# Reading a nanobody interface with an ArsR-type protein

The target is an HTH ArsR-type domain-containing protein from Methanobrevibacter, and the sequence used here may be a single domain of it.

Target sequence: MDIKDDMRIISLLLRSKKRVEVLKSLEFEDKIPSKISKDIGDNSNHVSKYLKSLKDADLVVCLNEEDNRYRFYSITDKGSYYLKQVKDKYE

Starting nanobody (VHH) sequence: EVQLVESGGGLVQPGGSLTLSCAASGFTFVFYAMAWYRQAPGKKRELVAGISGSGRTIYMDSVKGRFTISRDNAKNSVYLQMNSLRAEDTAVYYCARAEAFAGLEYGRLDSWGQGTLVTVSS

Co-folded model of the target and the binder:
């Protein structure tokens, strides 16, 4: 495990309750951004920013990037690993 | 470099058992979902079983109750225990890696092994 990458990801999630809420929203079900917005009680512009930063860290993936009509997001197994690491802090 | 190396294939009689193994290297194993796919002659490659880094599993309907997928994250290995084998299980079995467990049903795989042949014949 790369300690520098581990610390960066843990810090990102510990600083951002909303990004953890996005991961929790995706824990058991793939979702389009509008459903994520409803789950976490936030607007689409904010959710888009959360998803981009999570995707850049490889914690989520877009399942259908070629189809612009809907963008389903899924938590990656890396995302599930880090969610487990920080989940207790936000309970 | 990512390597996935299957072993354990062979010839077995109907009703018999085999255990397939996949040794993985070159990546952080717990960050990836793993799967077994198979391809019989003249048929499309199909998902047999998948397992997330946390141990969630999925099976194709025809193998439920007969096959068990497992992983050992300490050994970077994935296993497929195949019991009550049938002639229709004859195929080349491939170990595969995916970024997301949900991607397995969509065939979103980023790496494959070279495969191991399972032949079920009397």
């Amino acid at each position: 495990m790369d300690i520098k990458d581990d610390m960066r990801i843990i810090s990102l999630l510990l600083r951002s309750k909303k990004r953890v809420e996005v991961l929790k929203s995706l824990e058991f079900e793939d979702k389009i951004p509008s459903k994520i917005s409803k789950d976490i009680g936030d607007n689409s512009n904010h959710v888009s920013k959360y998803l981009k930063s999570l995707k850049d860290a490889d914690l989520v993936v877009c399942l259908n990037e070629e189809d612009n009509r809907y963008r389903f997001y899924s938590i990656t197994d890396k995302g599930s690993y880090y969610l487990k690491q920080v989940k207790d802090k936000y309970e | 470099e990512v390597q996935l190396v299957e072993s354990g294939g062979g010839l077995v009689q109907p009703g018999g058992s085999l255990t397939l193994s996949c040794a993985a290297s070159g990546f952080t194993f717990v960050f990836y979902a793993m799967a077994w796919y198979r391809q019989a002659p003249g048929k499309k490659r199909e998902l047999v079983a998948g397992i997330s880094g946390s141990g969630r599993t999925i099976y194709m309907d025809s193998v439920k109750g007969r096959f068990t997928i497992s992983r050992d994250n300490a050994k970077n290995s994935v296993y497929l225990q195949m019991n009550s084998l049938r002639a229709e299980d004859t195929a080349v079995y491939y170990c595969a890696r995916a970024e997301a467990f949900a991607g397995l049903e969509y065939g979103r795989l980023d790496s494959w092994g070279q495969g191991t042949l399972v032949t079920v014949s009397s």

The site spans target residues in helices (Glu27, Asp77, Lys78, Tyr81, Tyr82), strands (Val61, Ser74, Ile75) and loops (Met1, Asp30, Leu63, Asn64, Thr76). Numbering runs sequentially along each chain and follows no antibody scheme.

All structures and binding effects described here are computed, not measured in a laboratory. Each variant is made from and compared with the current lead, the best design so far, which at first is the starting nanobody. Mutations are always in the binder.

## Gly103Leu

What happens when a leucine replaces Gly103 in CDR3?

Result: The mutation is predicted to weaken binding. Gly103 only grazes target Leu63, and the leucine variant has no reliably modelled pose. The loop may need glycine's small size or flexibility.

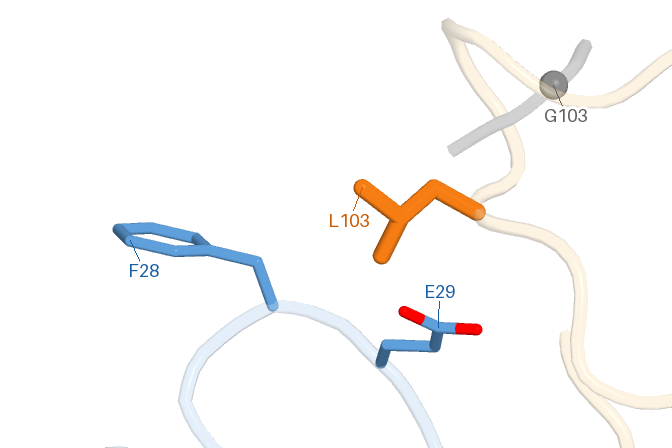
Gly103Leu near target Phe28 and Glu29, with the old binder laid onto the new pose; close-ups show the old side chain gray, the new one orange and target residues blue. Each close-up shows one of several predicted models, with close polar atoms joined by dashes; the description keeps to bonds found in a majority of the models.

## Arg108Phe

How does a phenylalanine fare in place of Arg108, also in CDR3?

Result: The modelled interaction gets weaker. Arg108 rests against target Leu63 and hydrogen-bonds to the backbone of target Cys62 and Leu63. The variant cannot be placed with confidence, but a phenyl ring has no hydrogen-bond donors, which may explain the loss.

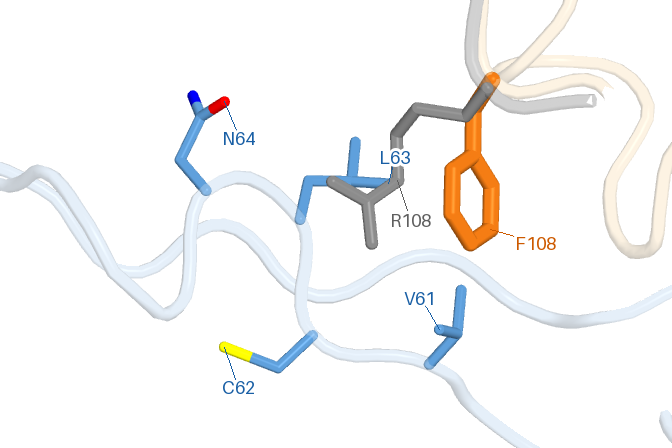
Arg108Phe with target Val61, Cys62, Leu63 and Asn64.

## Phe101His

What if Phe101 in CDR3 trades its ring for histidine's?

Result: This variant is predicted to bind more weakly. Phe101 makes a backbone hydrogen bond to target Asp77, whereas the histidine version has an uncertain pose. Histidine could offer the same backbone atoms, so that contact alone does not explain the change.

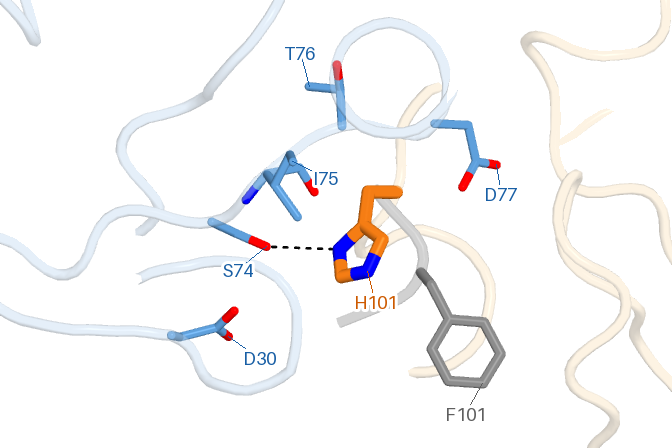
Phe101His with target Asp30 and Ser74 through Asp77.

## Val30Trp and Phe101Asn

What follows from pairing Val30Trp in CDR1 with Phe101Asn in CDR3?

Result: The pair is predicted to destabilize the complex. In the current lead, Val30 lies against target Tyr81 and the Phe101 backbone bonds to target Asp77. No dependable arrangement emerges for the variant, and either mutation could be responsible.

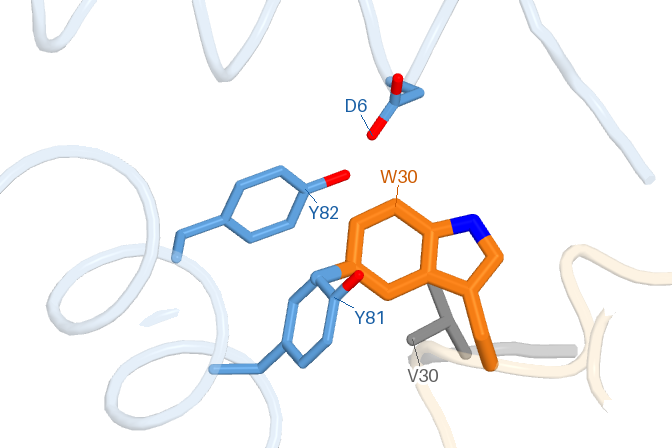
Val30Trp with target Asp6, Tyr81 and Tyr82, the old binder overlaid on the new pose.

## Val30Ile and Gly53His

Suppose Val30 becomes isoleucine while Gly53 in CDR2 becomes histidine: which way does the prediction move?

Result: Together they are predicted to strengthen binding, and this variant becomes the current lead. Ile30 keeps the packing against target Tyr81. His53 retains the backbone hydrogen bond to target Asp77, adds a hydrogen bond to target Ser80, and nestles against Asp77, Ser80 and Tyr81. The new contacts are at position 53, though the gain cannot be assigned to either mutation alone.

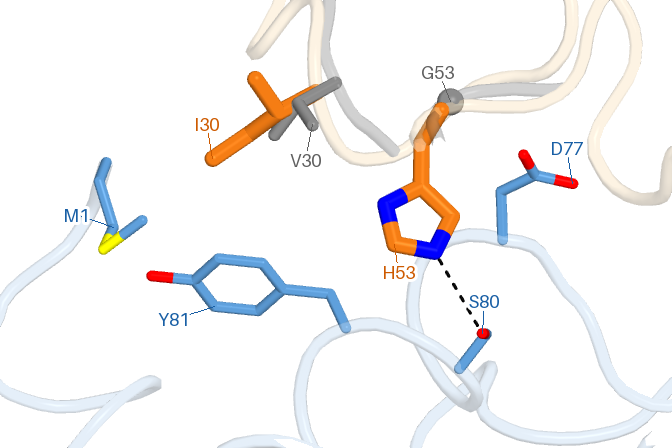
Gly53His and Val30Ile with target Met1, Asp77, Ser80 and Tyr81.

## Glu99Pro

What does a proline do in place of Glu99 in CDR3?

Result: The modelled interaction gets stronger, so Pro99 is carried forward. Glu99 holds a negative charge close to target Asp58. Proline removes that charge and preserves the backbone-to-backbone hydrogen bond with target Asp77. Relief of repulsion is the likely reason, and a stiffer loop may also help.

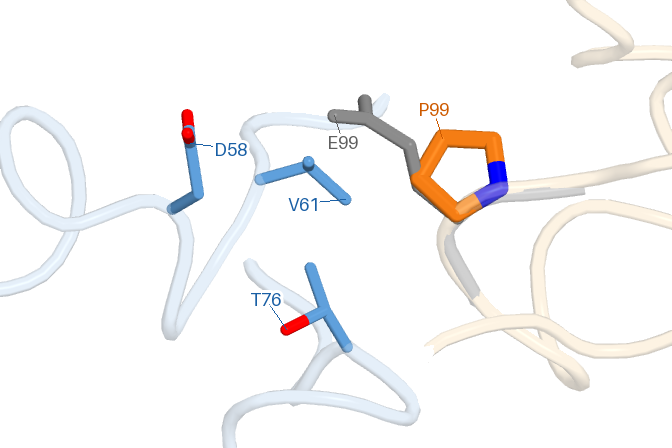
Glu99Pro with target Asp58, Val61 and Thr76.

## Pro99Ile and Arg108Lys

How do two CDR3 mutations, Pro99Ile and Arg108Lys, act together?

Result: Predicted binding is about the same, and the current lead stays. Ile99 keeps the backbone bond to target Asp77 and adds packing against target Val61 and Thr76. Lys108 touches target Leu63, as arginine does in the current lead, and also hydrogen-bonds to its backbone. The extra contacts bring no net gain, although opposing effects could be cancelling.

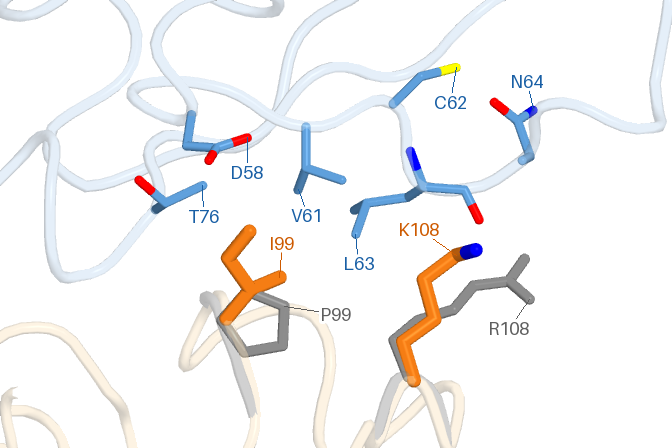
Pro99Ile and Arg108Lys with target Asp58, Val61 through Asn64, and Thr76.

## Ala33Lys

What is the effect of lysine at Ala33 in CDR1?

Result: It is predicted to weaken binding greatly. Ala33 makes only glancing contact with target Asp77, and the variant finds no convincing pose. A nearby acid does not guarantee a salt bridge, and there may simply be no room for a long side chain.

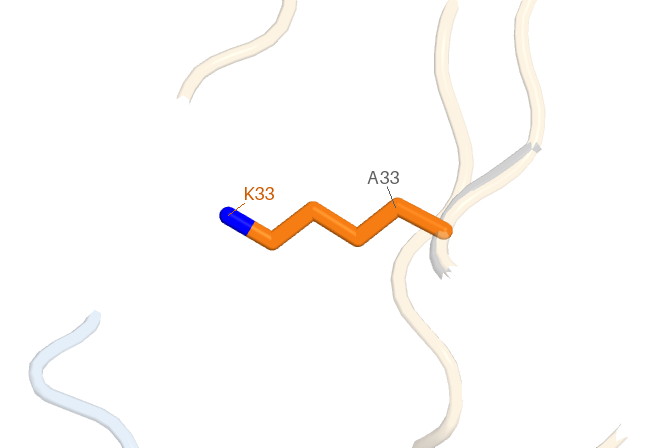
Ala33Lys, with the old binder superimposed on the new pose.

## Tyr32Asp and Ser52Thr

What about Tyr32Asp in CDR1 alongside Ser52Thr in CDR2?

Result: The modelled interaction gets much weaker. Both original residues brush target Asp77, and the variant's placement is unreliable. Asp32 might repel that acid, or the branched Thr52 might crowd it, but the pair does not separate these possibilities.

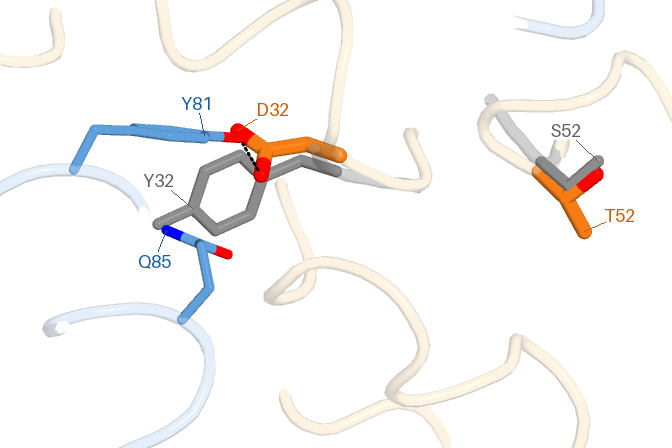
Ser52Thr and Tyr32Asp with target Tyr81 and Gln85, the old binder overlaid on the new pose.

## His53Asn

Where does exchanging His53 in CDR2 for asparagine take us?

Result: The variant is predicted to bind more tightly and becomes the current lead. Asn53 keeps the backbone hydrogen bond and the packing with target Asp77, and its side chain bonds to that residue's backbone, replacing histidine's bond to Asp77. Packing against target Ser80 and Tyr81 disappears, as does that of binder Tyr106 against target Leu63. A compact, well-placed amide may be worth more here than broader contact.

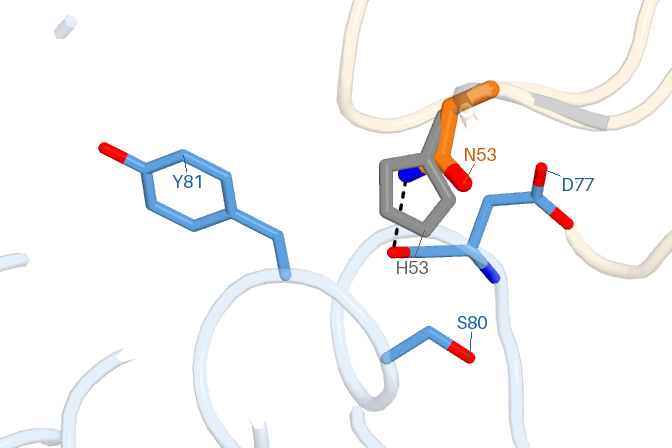
His53Asn with target Asp77, Ser80 and Tyr81.

## Ser52Asp and Arg56Glu

How does the complex respond to two acids in CDR2, Ser52Asp and Arg56Glu?

Result: They are predicted to destabilize it severely. Ser52 lightly touches target Asp77, and Arg56 lightly touches target Glu27. The variant has no trustworthy pose. Placing an acid beside each target acid plausibly causes repulsion, though neither mutation is tested alone.

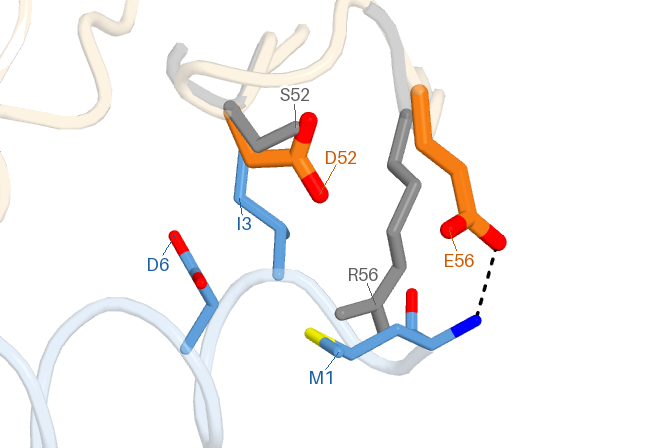
Ser52Asp and Arg56Glu with target Met1, Ile3 and Asp6, the old binder laid onto the new pose.

## Gly103Ala

What does one added methyl group, Gly103Ala, do in CDR3?

Result: The modelled interaction gets weaker. Like glycine, alanine only skims target Leu63, while binder Tyr106 regains its packing there. These contacts do not account for the decline. Since leucine also loses ground, the loop may rely on a backbone shape that glycine adopts most easily.

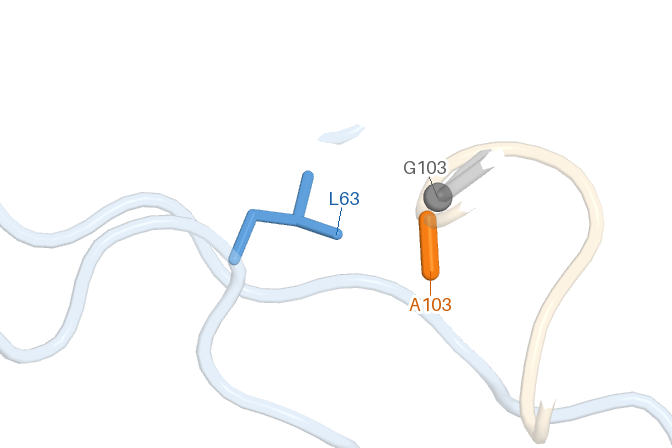
Gly103Ala with target Leu63.

## Phe31Tyr

What if Phe31 in CDR1 gains a hydroxyl and becomes tyrosine?

Result: The nanobody is predicted to bind more weakly. Phe31 sits among target Met1, Lys78, Tyr81 and Tyr82, sharing a backbone hydrogen bond with Lys78. Tyr31 keeps most of this and adds a hydrogen bond to Tyr82, but loses the Met1 contact. The new bond may not repay the lost packing and the cost of stripping water from a hydroxyl.

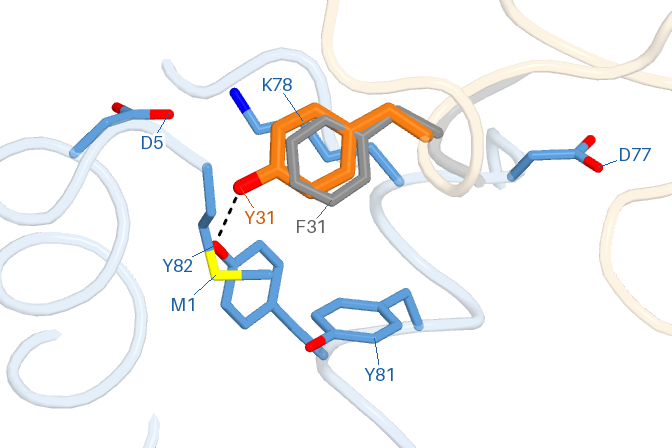
Phe31Tyr with target residues including Met1, Lys78, Tyr81 and Tyr82.

## Ile30Glu and Arg108Gly

What comes of combining Ile30Glu in CDR1 with Arg108Gly in CDR3?

Result: The combination is predicted to weaken binding sharply. Glu30 still lies against target Tyr81, but Gly108 loses arginine's hydrogen bond to the target Leu63 backbone and makes no lasting contact. That loss could contribute, as could setting a charge against an aromatic ring.

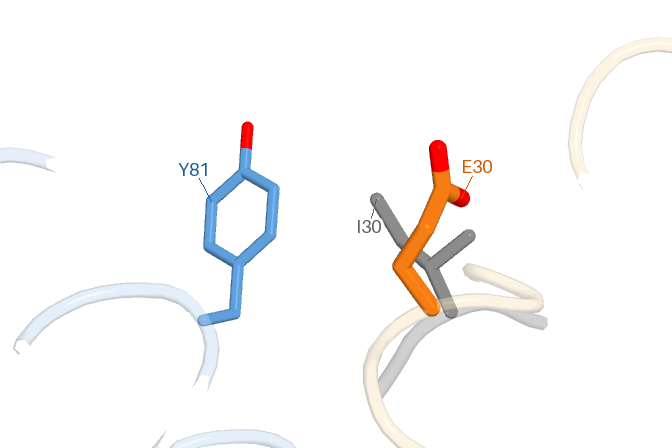
Ile30Glu with target Tyr81.

## Ile30Trp

How does tryptophan do at Ile30 as the only mutation?

Result: This variant is predicted to bind far more weakly. Ile30 fits against target Tyr81, whereas the tryptophan version cannot be positioned reliably. Valine, isoleucine and glutamate all maintain that contact, suggesting that the indole is too bulky.

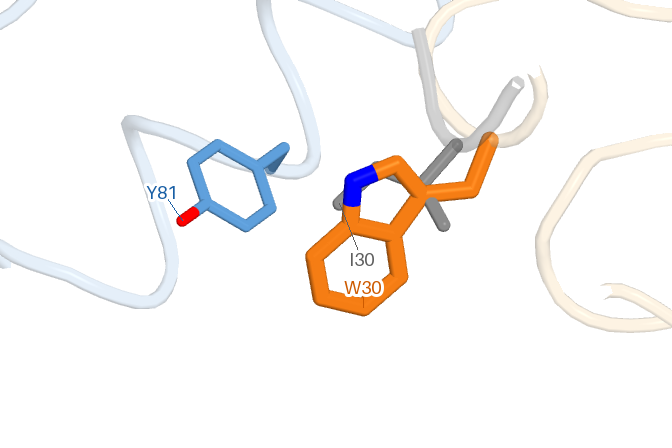
Ile30Trp with target Tyr81.

## Ser52Ile

What happens when Ser52 in CDR2 becomes isoleucine?

Result: The mutation is predicted to destabilize the complex greatly. Serine has only marginal contact with target Asp77, yet with isoleucine the pose becomes uncertain. The paired variants carrying threonine or aspartate here also fall far behind, consistent with a tight space suited to a small, neutral, polar residue.

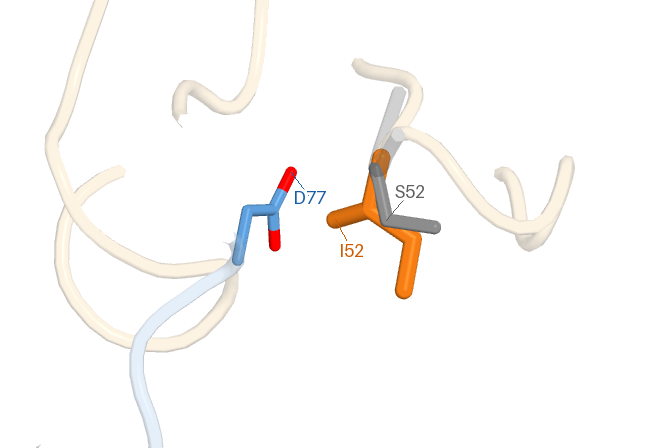
Ser52Ile with target Asp77.

## Asn53Arg

And what of arginine at the neighboring Asn53?

Result: The modelled interaction gets far weaker. Asn53 engages target Asp77 through hydrogen bonds and packing, while the arginine variant yields no credible pose. Glycine, histidine and asparagine are all accommodated, so arginine may be too long despite its complementary charge.

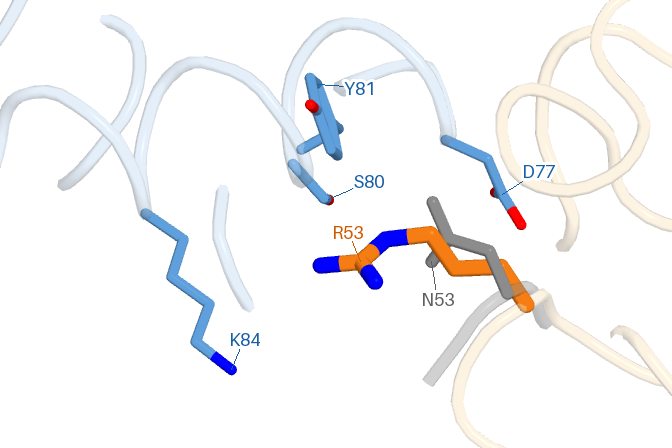
Asn53Arg with target Asp77, Ser80, Tyr81 and Lys84.

## Phe101Met

How does methionine compare with Phe101 in CDR3?

Result: It is predicted to weaken binding. The backbone hydrogen bond from position 101 to target Asp77 fades to a faint touch. Binder Ala33 gains a backbone bond to Asp77 and binder Ala102 meets target Leu63, apparently without compensating. The phenyl ring may help hold the loop in shape, which would also fit the histidine and asparagine variants.

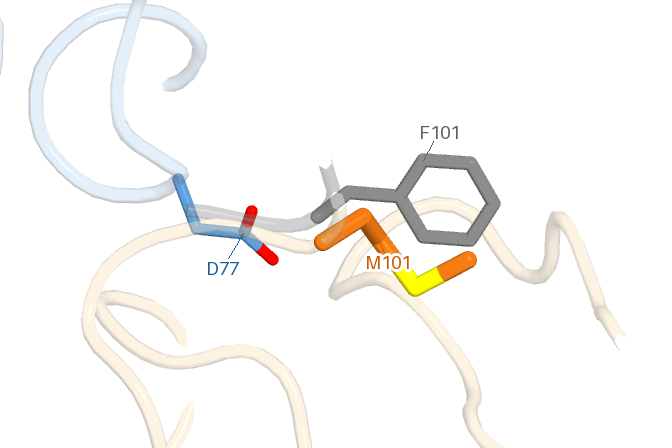
Phe101Met with target Asp77.

## Val30Ile, Gly53Asn and Glu99Pro together

The best design overall carries Val30Ile, Gly53Asn (reached by way of histidine) and Glu99Pro. It is predicted to bind far more tightly than the starting nanobody, and its interface is modelled with confidence.

Final sequence: EVQLVESGGGLVQPGGSLTLSCAASGFTFIFYAMAWYRQAPGKKRELVAGISNSGRTIYMDSVKGRFTISRDNAKNSVYLQMNSLRAEDTAVYYCARAPAFAGLEYGRLDSWGQGTLVTVSS

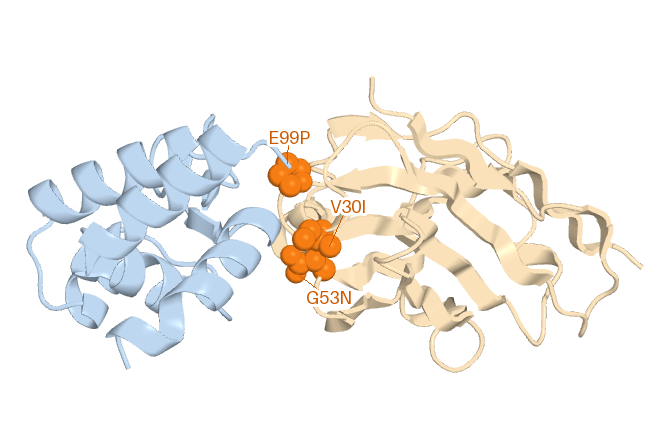
The whole final complex, with the target pale blue, the binder pale orange and side chains that differ from the start as orange spheres.

## What does this target want from a binder?

The predictions favor a binder organized around target Asp77, which forms hydrogen bonds with the backbones of binder Asn53, Pro99 and Phe101. Among the residues tried, they prefer a compact amide at 53 and phenylalanine at 101. At 99 they prefer an uncharged residue, probably because target Asp58 is nearby.

Nonpolar packing supports this center. Binder Phe31 lies among target Met1, Lys78, Tyr81 and Tyr82, a medium-sized aliphatic residue at binder position 30 meets Tyr81, and binder Ala100 rests on target Thr76. At binder position 108, a long hydrogen-bond donor such as arginine, or possibly lysine, reaches the target Leu63 backbone.

The predictions disfavor acids beside the target's acids, along with tryptophan at binder position 30, tyrosine at 31 and arginine at 53. They also favor leaving binder Ala33, Ser52 and Gly103 small: these residues hardly contact the target, yet every variant that enlarges one is predicted to bind more weakly.